# Antibody variants against a bacterial S4 domain protein

The target is a bacterial S4 domain protein, possibly one domain of a longer chain. Its binding site spans helices, strands and loops, including the acidic C-terminal tail.

Target sequence: MTQMPTDDPTIQLDQFLKIMNLVATGGQAKMVIQGGFVEVNGETETRRKRKLRHGDLVSFEGTTLQVEFDE

Starting antibody Fv: VH: QVQLVQSGAEVKKPGASVKVSCKASGYTSDNAELNWMRQAPGQGLEWMGWIHLEHRLVTYADKFQGRVTFTLDTSISTAYMELSRLRSDDTAVYYCARIDLESESLGLEKWGQGTLVTVSS VL: DVVMTQSPLSLPVTLGQPASISCRSSQSMGNGFIVNYLHWYLQKPGQSPQLLIYLISNRFWGVPDRFSGSGSGTDFTLKISRVEAEDVGVYYCMQTPGPLNTFGQGTKLEIK

Co-folded model of the target and the binder:
């Protein structure tokens, strides 16, 4: 049985918030994540470096975004 | 400093696909979002989505979800937009434009020259 | 989706006179930690669009000081204090609340 090697891309939660223009700075990302304002897959996430994978759902201020990578 | 050069005009039949390229020349940072827009004849600008050049995250406008794909070939500093199942109302000039996430403006400072795609039977 | 509505859509102006372009969004901008990405672009005839005003009121490099931007919430305005021949073209507002970018319909400025 051959198993395809997987090195699926990930992004840290604080980087995702900045890249998606939900916050302007890393300091703002820290504040909203550690303050408990961000959910990942329906559960509050307070770890800034939480790794996100394709298909994860991130919710902040009434907006829910699905993490998508090219290909 | 950065220049964006797009591929040439294309004529396609309904039902086909088109792939437009956008090549960056000059120094470029990977901490950037490459946005795609189109402009139908006599119409306004319409945003199609973006790809982050370092992390390869993509965002597609709802109207184009399922028909458009953004990809990168970093070895030649080129991004691609592929639009499938073309219809006559996809006739437009397609633009790439870059947001440098380290810039003060966080705006679309650099634009490609545009690519005319004509879809006719 | 956020809708950006520009008025007027056609703006004939006499050279040397002021011009004003309105942009209204269907949702308020500048919410909590979300950065307010309201920009103005000018597309001159036969050219690609170019950045004119960023983040509501900041002139981009090389933009003359006769251009100014203002506004907050849902209402934004671009003003030209004295219109010159080189100002002819289509003006677009654009905003990016959340991950989505949205253009207004455009305002075509012409010399009458």
């Amino acid at each position: 049985m051959t198993q395809m090697p997987t090195d699926d891309p990930t992004i840290q939660l604080d980087q995702f918030l900045k890249i998606m223009n939900l916050v302007a700075t890393g300091g703002q990302a820290k504040m909203v994540i550690q303050g408990g304002f961000v959910e990942v897959n329906g559960e509050t996430e307070t770890r800034r470096k939480r790794k996100l994978r394709h298909g994860d759902l991130v919710s902040f201020e009434g907006t829910t975004l699905q993490v998508e990578f090219d290909e | 400093q950065v220049q964006l050069v797009q591929s040439g005009a294309e004529v396609k039949k309904p039902g086909a696909s088109v792939k437009v390229s956008c090549k960056a020349s000059g120094y470029t940072s990977d901490n950037a979002e490459l946005n795609w827009m189109r402009q139908a004849p006599g119409q306004g600008l319409e945003w199609m989505g973006w790809i982050h050049l370092e992390h390869r995250l993509v965002t597609y406008a709802d109207k184009f979800q399922g028909r458009v794909t953004f990809t990168l070939d970093t070895s030649i500093s080129t991004a691609y937009m592929e639009l499938s199942r073309l219809r006559s109302d996809d006739t437009a000039v397609y633009y790439c434009a870059r947001i440098d996430l380290e810039s003060e403006s966080l705006g679309l400072e650099k634009w490609g020259q545009g690519t005319l795609v004509t879809v006719s039977s | 989706d956020v809708v950006m509505t520009q008025s007027p859509l056609s703006l004939p102006v006499t050279l040397g006179q002021p011009a004003s372009i309105s942009c209204r969004s269907s949702q308020s901008m500048g919410n909590g930690f979300i950065v307010n990405y309201l920009h103005w672009y000018l597309q001159k005839p036969g050219q690609s669009p170019q950045l004119l005003i960023y983040l509501i009121s900041n002139r981009f490099w090389g933009v003359p000081d006769r251009f100014s931007g203002s506004g907050s919430g849902t209402d934004f305005t671009l003003k030209i204090s004295r219109v010159e021949a080189e100002d002819v073209g289509v003006y677009y507002c654009m905003q990016t609340p959340g991950p989505l970018n949205t253009f207004g319909q455009g305002t075509k400025l012409e010399i009458k």

Residues are numbered sequentially along each chain, and heavy or light marks the antibody's. Initially, CDR-H2 meets target Phe16, Ile19, Met20 and the tail, CDR-L1 reaches from target Ala24 to Val32, and CDR-L3 touches target Leu65. All structures and outcomes come from computational prediction, not measurement. Each variant is compared with the baseline, the best design so far.

## Heavy Leu106Lys, light Pro99Ala

Problem: What happens with lysine in CDR-H3 and alanine in CDR-L3?

Solution: The pair is predicted to improve binding and becomes the baseline. Light Ala99 trades proline's contact with target Leu65 for packing and a backbone hydrogen bond with target Met20. Light Val35 gains a backbone bond to target Asn21. Heavy residue 106 has no steady contact either way, though its contribution cannot be excluded.

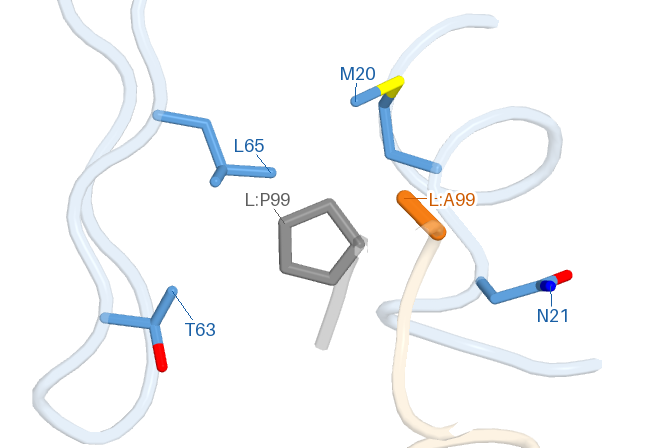
Light Pro99Ala near target Met20 and Leu65, with the old side chain gray, the new orange and target residues blue. These views use one predicted model apiece and draw its polar contacts as dashes; some don't hold up in repeat predictions, and the text doesn't count them.

## Heavy Glu33Pro and Val58Arg, light Phe33Ile

Problem: How do proline, arginine and isoleucine fare across three loops?

Solution: They are predicted to impair binding greatly and are dropped. Heavy Arg58 gains a salt bridge to target Asp70 but loses target Phe69, while heavy Pro33 makes no stable contact. Light Ile33 exchanges target Phe60 for Phe37, and light Val35 loses target Asn21 and Ala24, suggesting a displaced CDR-L1.

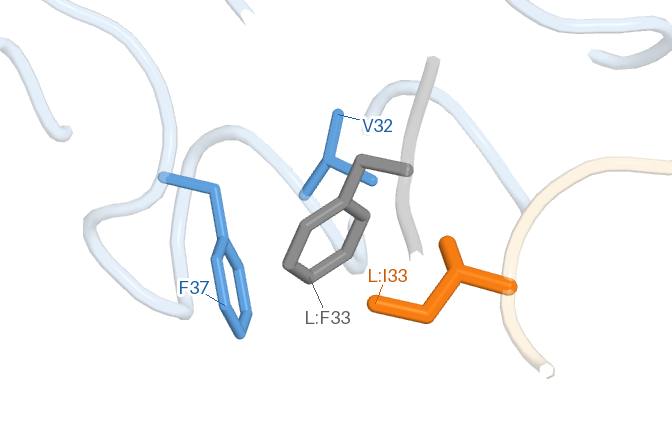
Light Phe33Ile near target Val32 and Phe37, with the old binder overlaid on the new pose.

## Heavy His55Phe, light Phe33Asp and Ala99Pro

Problem: What if one phenylalanine appears, another becomes aspartate, and proline returns?

Solution: Predicted binding is about the same, so the baseline stays. Heavy Phe55 adds target Gln15, and light Pro99 trades target Met20 for Asn21, Leu22 and Leu65. Light Asp33 loses all of the ring's contacts. Gains and losses may cancel.

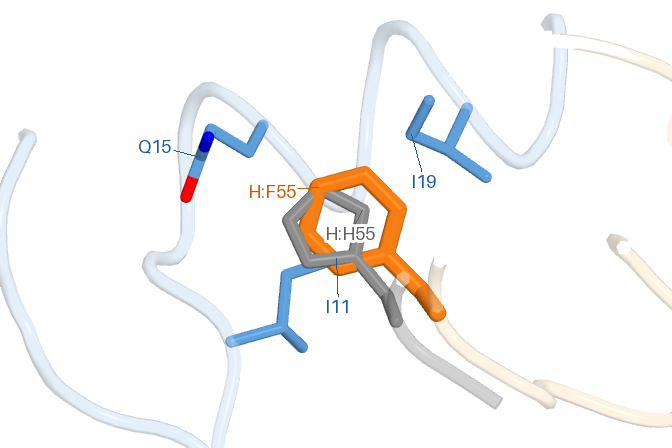
Heavy His55Phe beside target Ile11, Gln15 and Ile19.

## Heavy His55Tyr and Val58Thr

Problem: What do two hydroxyl groups do in CDR-H2?

Solution: They leave predicted binding essentially unchanged and are not kept. Heavy Tyr55 adds a hydrogen bond to target Gln15. The more polar heavy Thr58 retains the backbone bond to target Glu68 but packs against less of the tail.

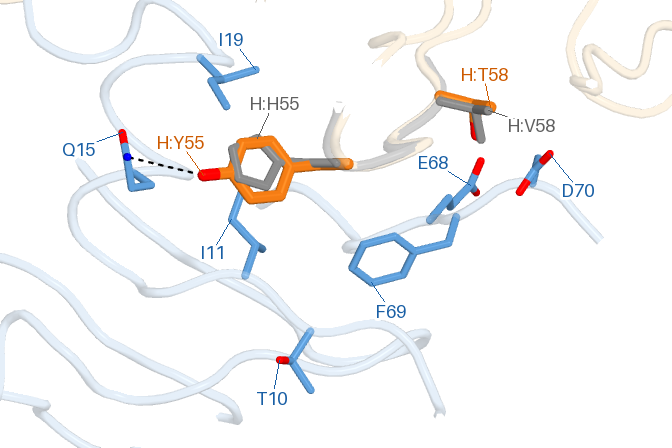
Heavy His55Tyr and Val58Thr with target Gln15, Glu68 and Asp70.

## Heavy His52Phe and Leu57Arg, light Gly98Ala

Problem: What follows from phenylalanine and arginine in CDR-H2, plus alanine in CDR-L3?

Solution: This set is predicted to impair binding severely and is discarded. The antibody cannot be placed reliably, so its new contacts are unknown. Heavy Leu57 lies among target Ile11, Phe16, Ile19 and Phe69, where burying a charge is plausibly costly, but arginine is not tested alone.

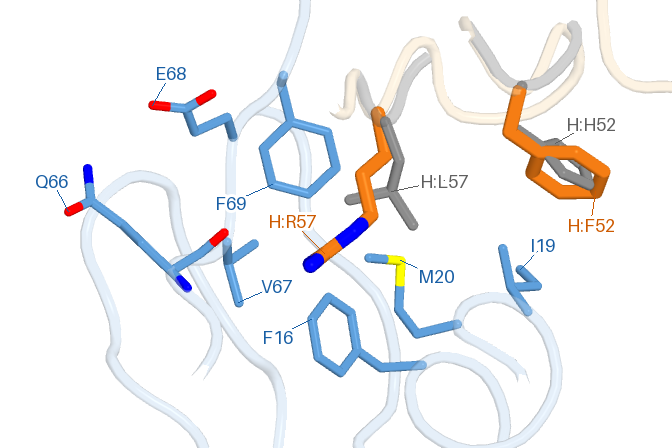
Heavy Leu57Arg and His52Phe, overlaid on the earlier pose, near target Phe16, Ile19 and Phe69.

## Light Gly98Leu

Problem: How does leucine compare with glycine in CDR-L3?

Solution: Leucine is predicted to improve binding and joins the baseline. Whereas glycine only grazes target Met20 and Asn21, light Leu98 rests against target Thr63, and light Thr96 gains hydrogen bonds to target Asn21. These gains apparently outweigh losses that include light Ala99's backbone bond.

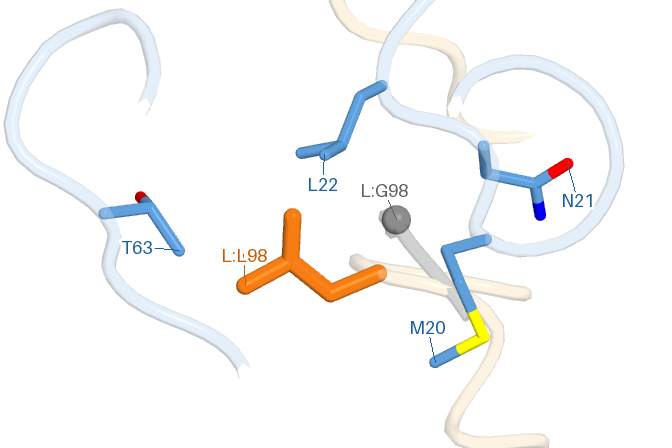
Light Gly98Leu near target Asn21 and Thr63.

## Light Asn31Glu and Ala99Pro

Problem: What comes of pairing an acidic CDR-L1 residue with proline in CDR-L3?

Solution: The combination is predicted to impair binding and is set aside. Light Glu31 loses a faint contact with target Glu61, and light Pro99 loses target Met20. Backbone hydrogen bonds from light Val35 and Thr96 to target Asn21 also disappear.

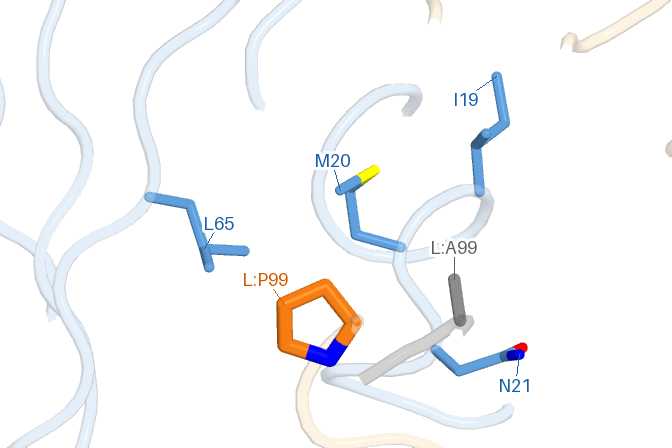
Light Ala99Pro near target Met20 and Asn21.

## Light Ala99Pro

Problem: What does this proline do alone?

Solution: It is predicted to impair binding, so alanine stays. Light Pro99 leaves target Met20 and merely brushes Thr63, while light Thr96 loses its bonds to target Asn21. Proline's rigid backbone may fit poorly beside light Leu98.

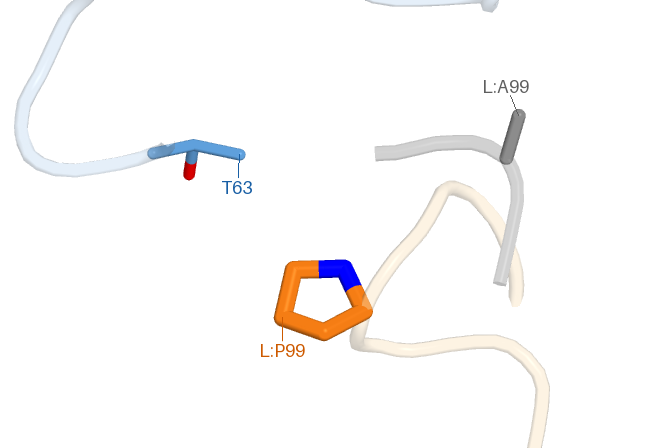
Light Ala99Pro near target Thr63, with the old binder overlaid on the new pose.

## Heavy Thr59Gln, light Ile34Gln

Problem: Does a glutamine in each chain matter?

Solution: Little changes in predicted binding, and neither is kept. Heavy Gln59 meets target Met20 more fully, and light Gln34 keeps its packing with target Leu22 while adding a backbone bond. The contacts do not explain the lack of gain.

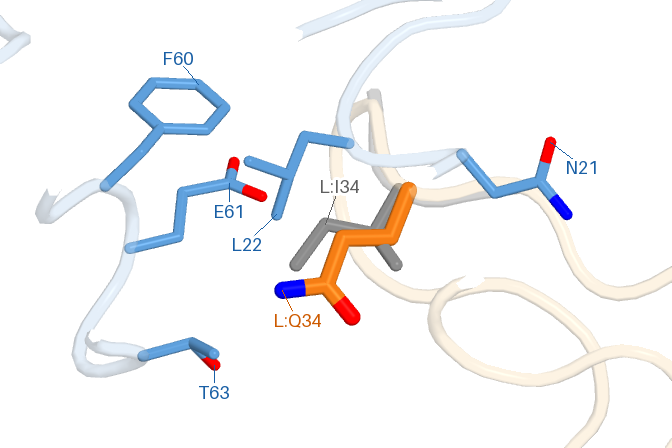
Light Ile34Gln beside target Leu22 and Phe60.

## Heavy Leu101Phe, light Ile34Val

Problem: What if one hydrophobic side chain grows and another shrinks?

Solution: Together they are predicted to impair binding, and the baseline stands. Heavy Phe101 loses leucine's marginal contact with target Ile19. The shorter light Val34 hardly reaches target Leu22, so reduced packing may be responsible.

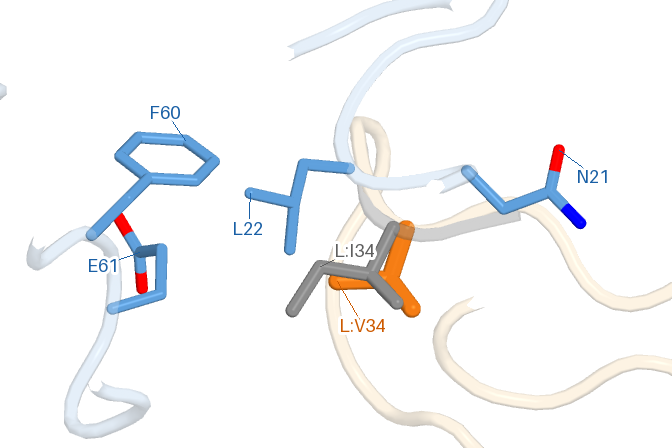
Light Ile34Val beside target Asn21 and Leu22.

## Heavy Glu33His, light Asn31Glu and Leu98Gly

Problem: How do histidine, glutamate and a restored glycine act together?

Solution: The trio is predicted to improve binding and carries forward. Heavy His33 hydrogen-bonds to the backbone of target Ile19, a residue glutamate only skims. Light Gly98 gives up target Thr63 for a backbone bond to Asn21, and light Glu31 has no lasting contact. Heavy Leu72 and light Phe33 gain bonds to target Asp70 and Glu61, respectively. No single mutation can take the credit.

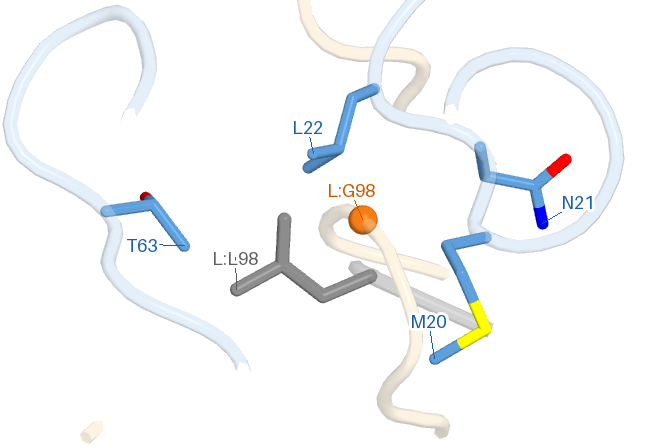
Light Leu98Gly near target Asn21 and Thr63.

## Heavy Val58Leu, light Ile34Gly

Problem: What results from lengthening one side chain and removing another?

Solution: The variant is predicted to impair binding and is dropped. Heavy Leu58 adds target Phe69, but light Gly34 loses isoleucine's packing against target Leu22, Phe60 and Glu61, along with its backbone bonds. Uncovering that largely hydrophobic patch is the likelier cause.

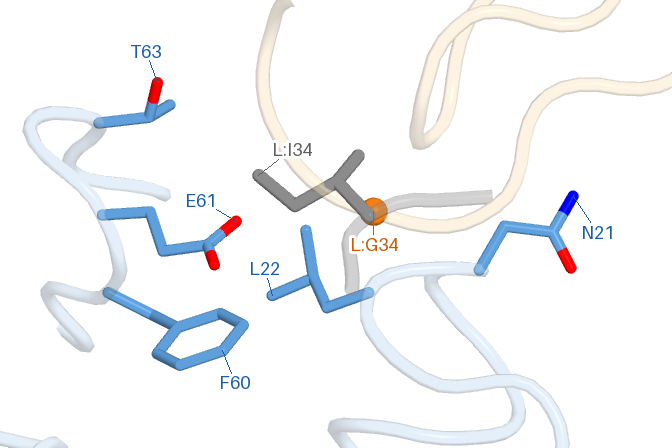
Light Ile34Gly with target Leu22, Phe60 and Glu61.

## Heavy Leu101Ile, light Tyr37His and Gly98Ala

Problem: What do a shifted branch, a smaller ring and an added methyl bring?

Solution: They are predicted to impair binding, so none is retained. Light Ala98 loses glycine's bond to target Asn21, heavy Ile101 slips off target Ile19, and light residue 37 stays peripheral. Bulk at light 98 is an incomplete explanation, since leucine is favored there in an earlier baseline.

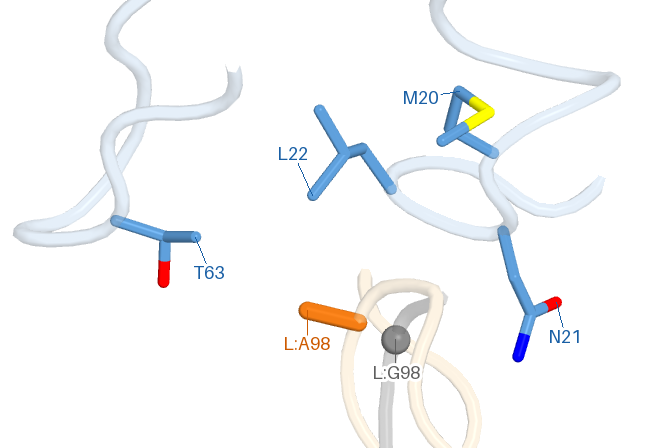
Light Gly98Ala near target Met20 and Asn21.

## Heavy Arg56Lys and Leu57Ile, light Val35Gln

Problem: How do two conservative swaps combine with a polar one?

Solution: Predicted binding holds roughly level, and the baseline remains. Heavy Lys56 loses the salt bridge to target Asp70 but keeps the backbone bond, and heavy Ile57 loses only target Phe16. Light Gln35 preserves valine's contacts. The surviving backbone bonds may explain this tolerance.

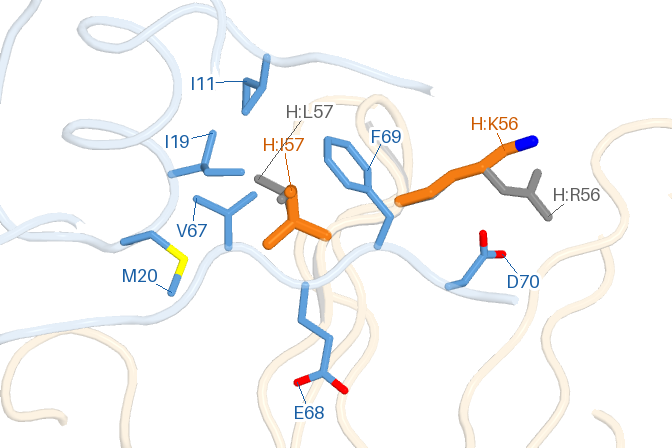
Heavy Leu57Ile and Arg56Lys with target Ile19, Phe69 and Asp70.

## Heavy Leu57Val, light Ala99Pro

Problem: What happens with a smaller CDR-H2 residue and proline beside light Gly98?

Solution: This pairing is predicted to improve binding and becomes the baseline. Heavy Val57 releases target Phe16 but keeps Ile11, Ile19 and Phe69, and heavy Val58 regains target Phe69. Light Pro99 loses alanine's backbone bond yet contacts both target Met20 and Leu65. Proline's effect may depend on its neighbors, although valine could be offsetting a cost.

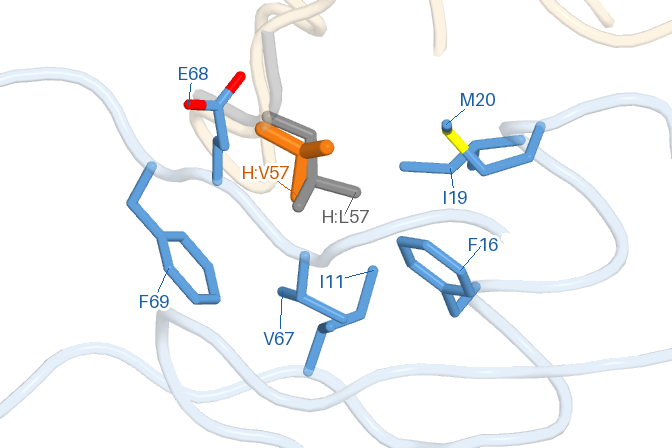
Heavy Leu57Val among target Ile11, Phe16, Ile19 and Phe69.

## Light Phe33Leu

Problem: How does leucine compare with the aromatic ring in CDR-L1?

Solution: The mutation is about neutral for predicted binding and is not adopted. Light Leu33 loses target Gln28, Met31 and Val32 but retains target Phe60 and the backbone bond to Glu61, suggesting that those helix contacts add little.

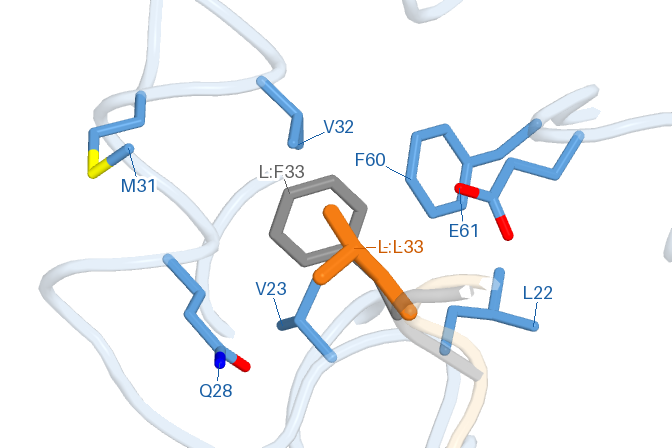
Light Phe33Leu near target Gln28, Val32, Phe60 and Glu61.

## What the target wants

The best design carries heavy Glu33His, Leu57Val and Leu106Lys with light Asn31Glu. Together they are predicted to improve binding greatly over the start.

Final sequence: VH: QVQLVQSGAEVKKPGASVKVSCKASGYTSDNAHLNWMRQAPGQGLEWMGWIHLEHRVVTYADKFQGRVTFTLDTSISTAYMELSRLRSDDTAVYYCARIDLESESKGLEKWGQGTLVTVSS VL: DVVMTQSPLSLPVTLGQPASISCRSSQSMGEGFIVNYLHWYLQKPGQSPQLLIYLISNRFWGVPDRFSGSGSGTDFTLKISRVEAEDVGVYYCMQTPGPLNTFGQGTKLEIK

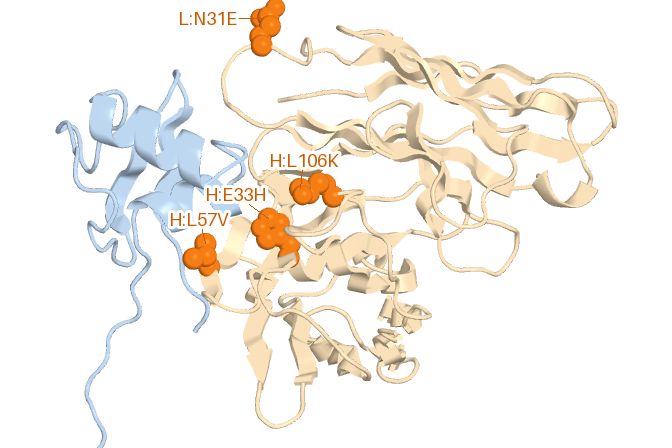
The final complex, with the target pale blue, the binder pale orange and side chains differing from the start as orange spheres.

The predictions favor backbone pairing of heavy residues 56 and 58 with target Asp70 and Glu68. Between them, an aliphatic side chain at heavy 57 suits target Ile11, Ile19 and Phe69. Heavy Trp50 covers target Met20, while histidines at heavy 33, 52 and 55 surround target Ile19.

In the light chain, they favor a hydrophobic residue at 33 against target Phe60, a side chain at 34 long enough to reach target Leu22, and backbone bonds from 35 and 98 to target Asn21. Light 98 and 99 are best chosen together: Pro99 accompanies Gly98 in the best design but is disfavored beside Leu98.

The predictions also argue against a charge at heavy 57 and a shortened side chain at light 34, though both warnings rest on combined mutations.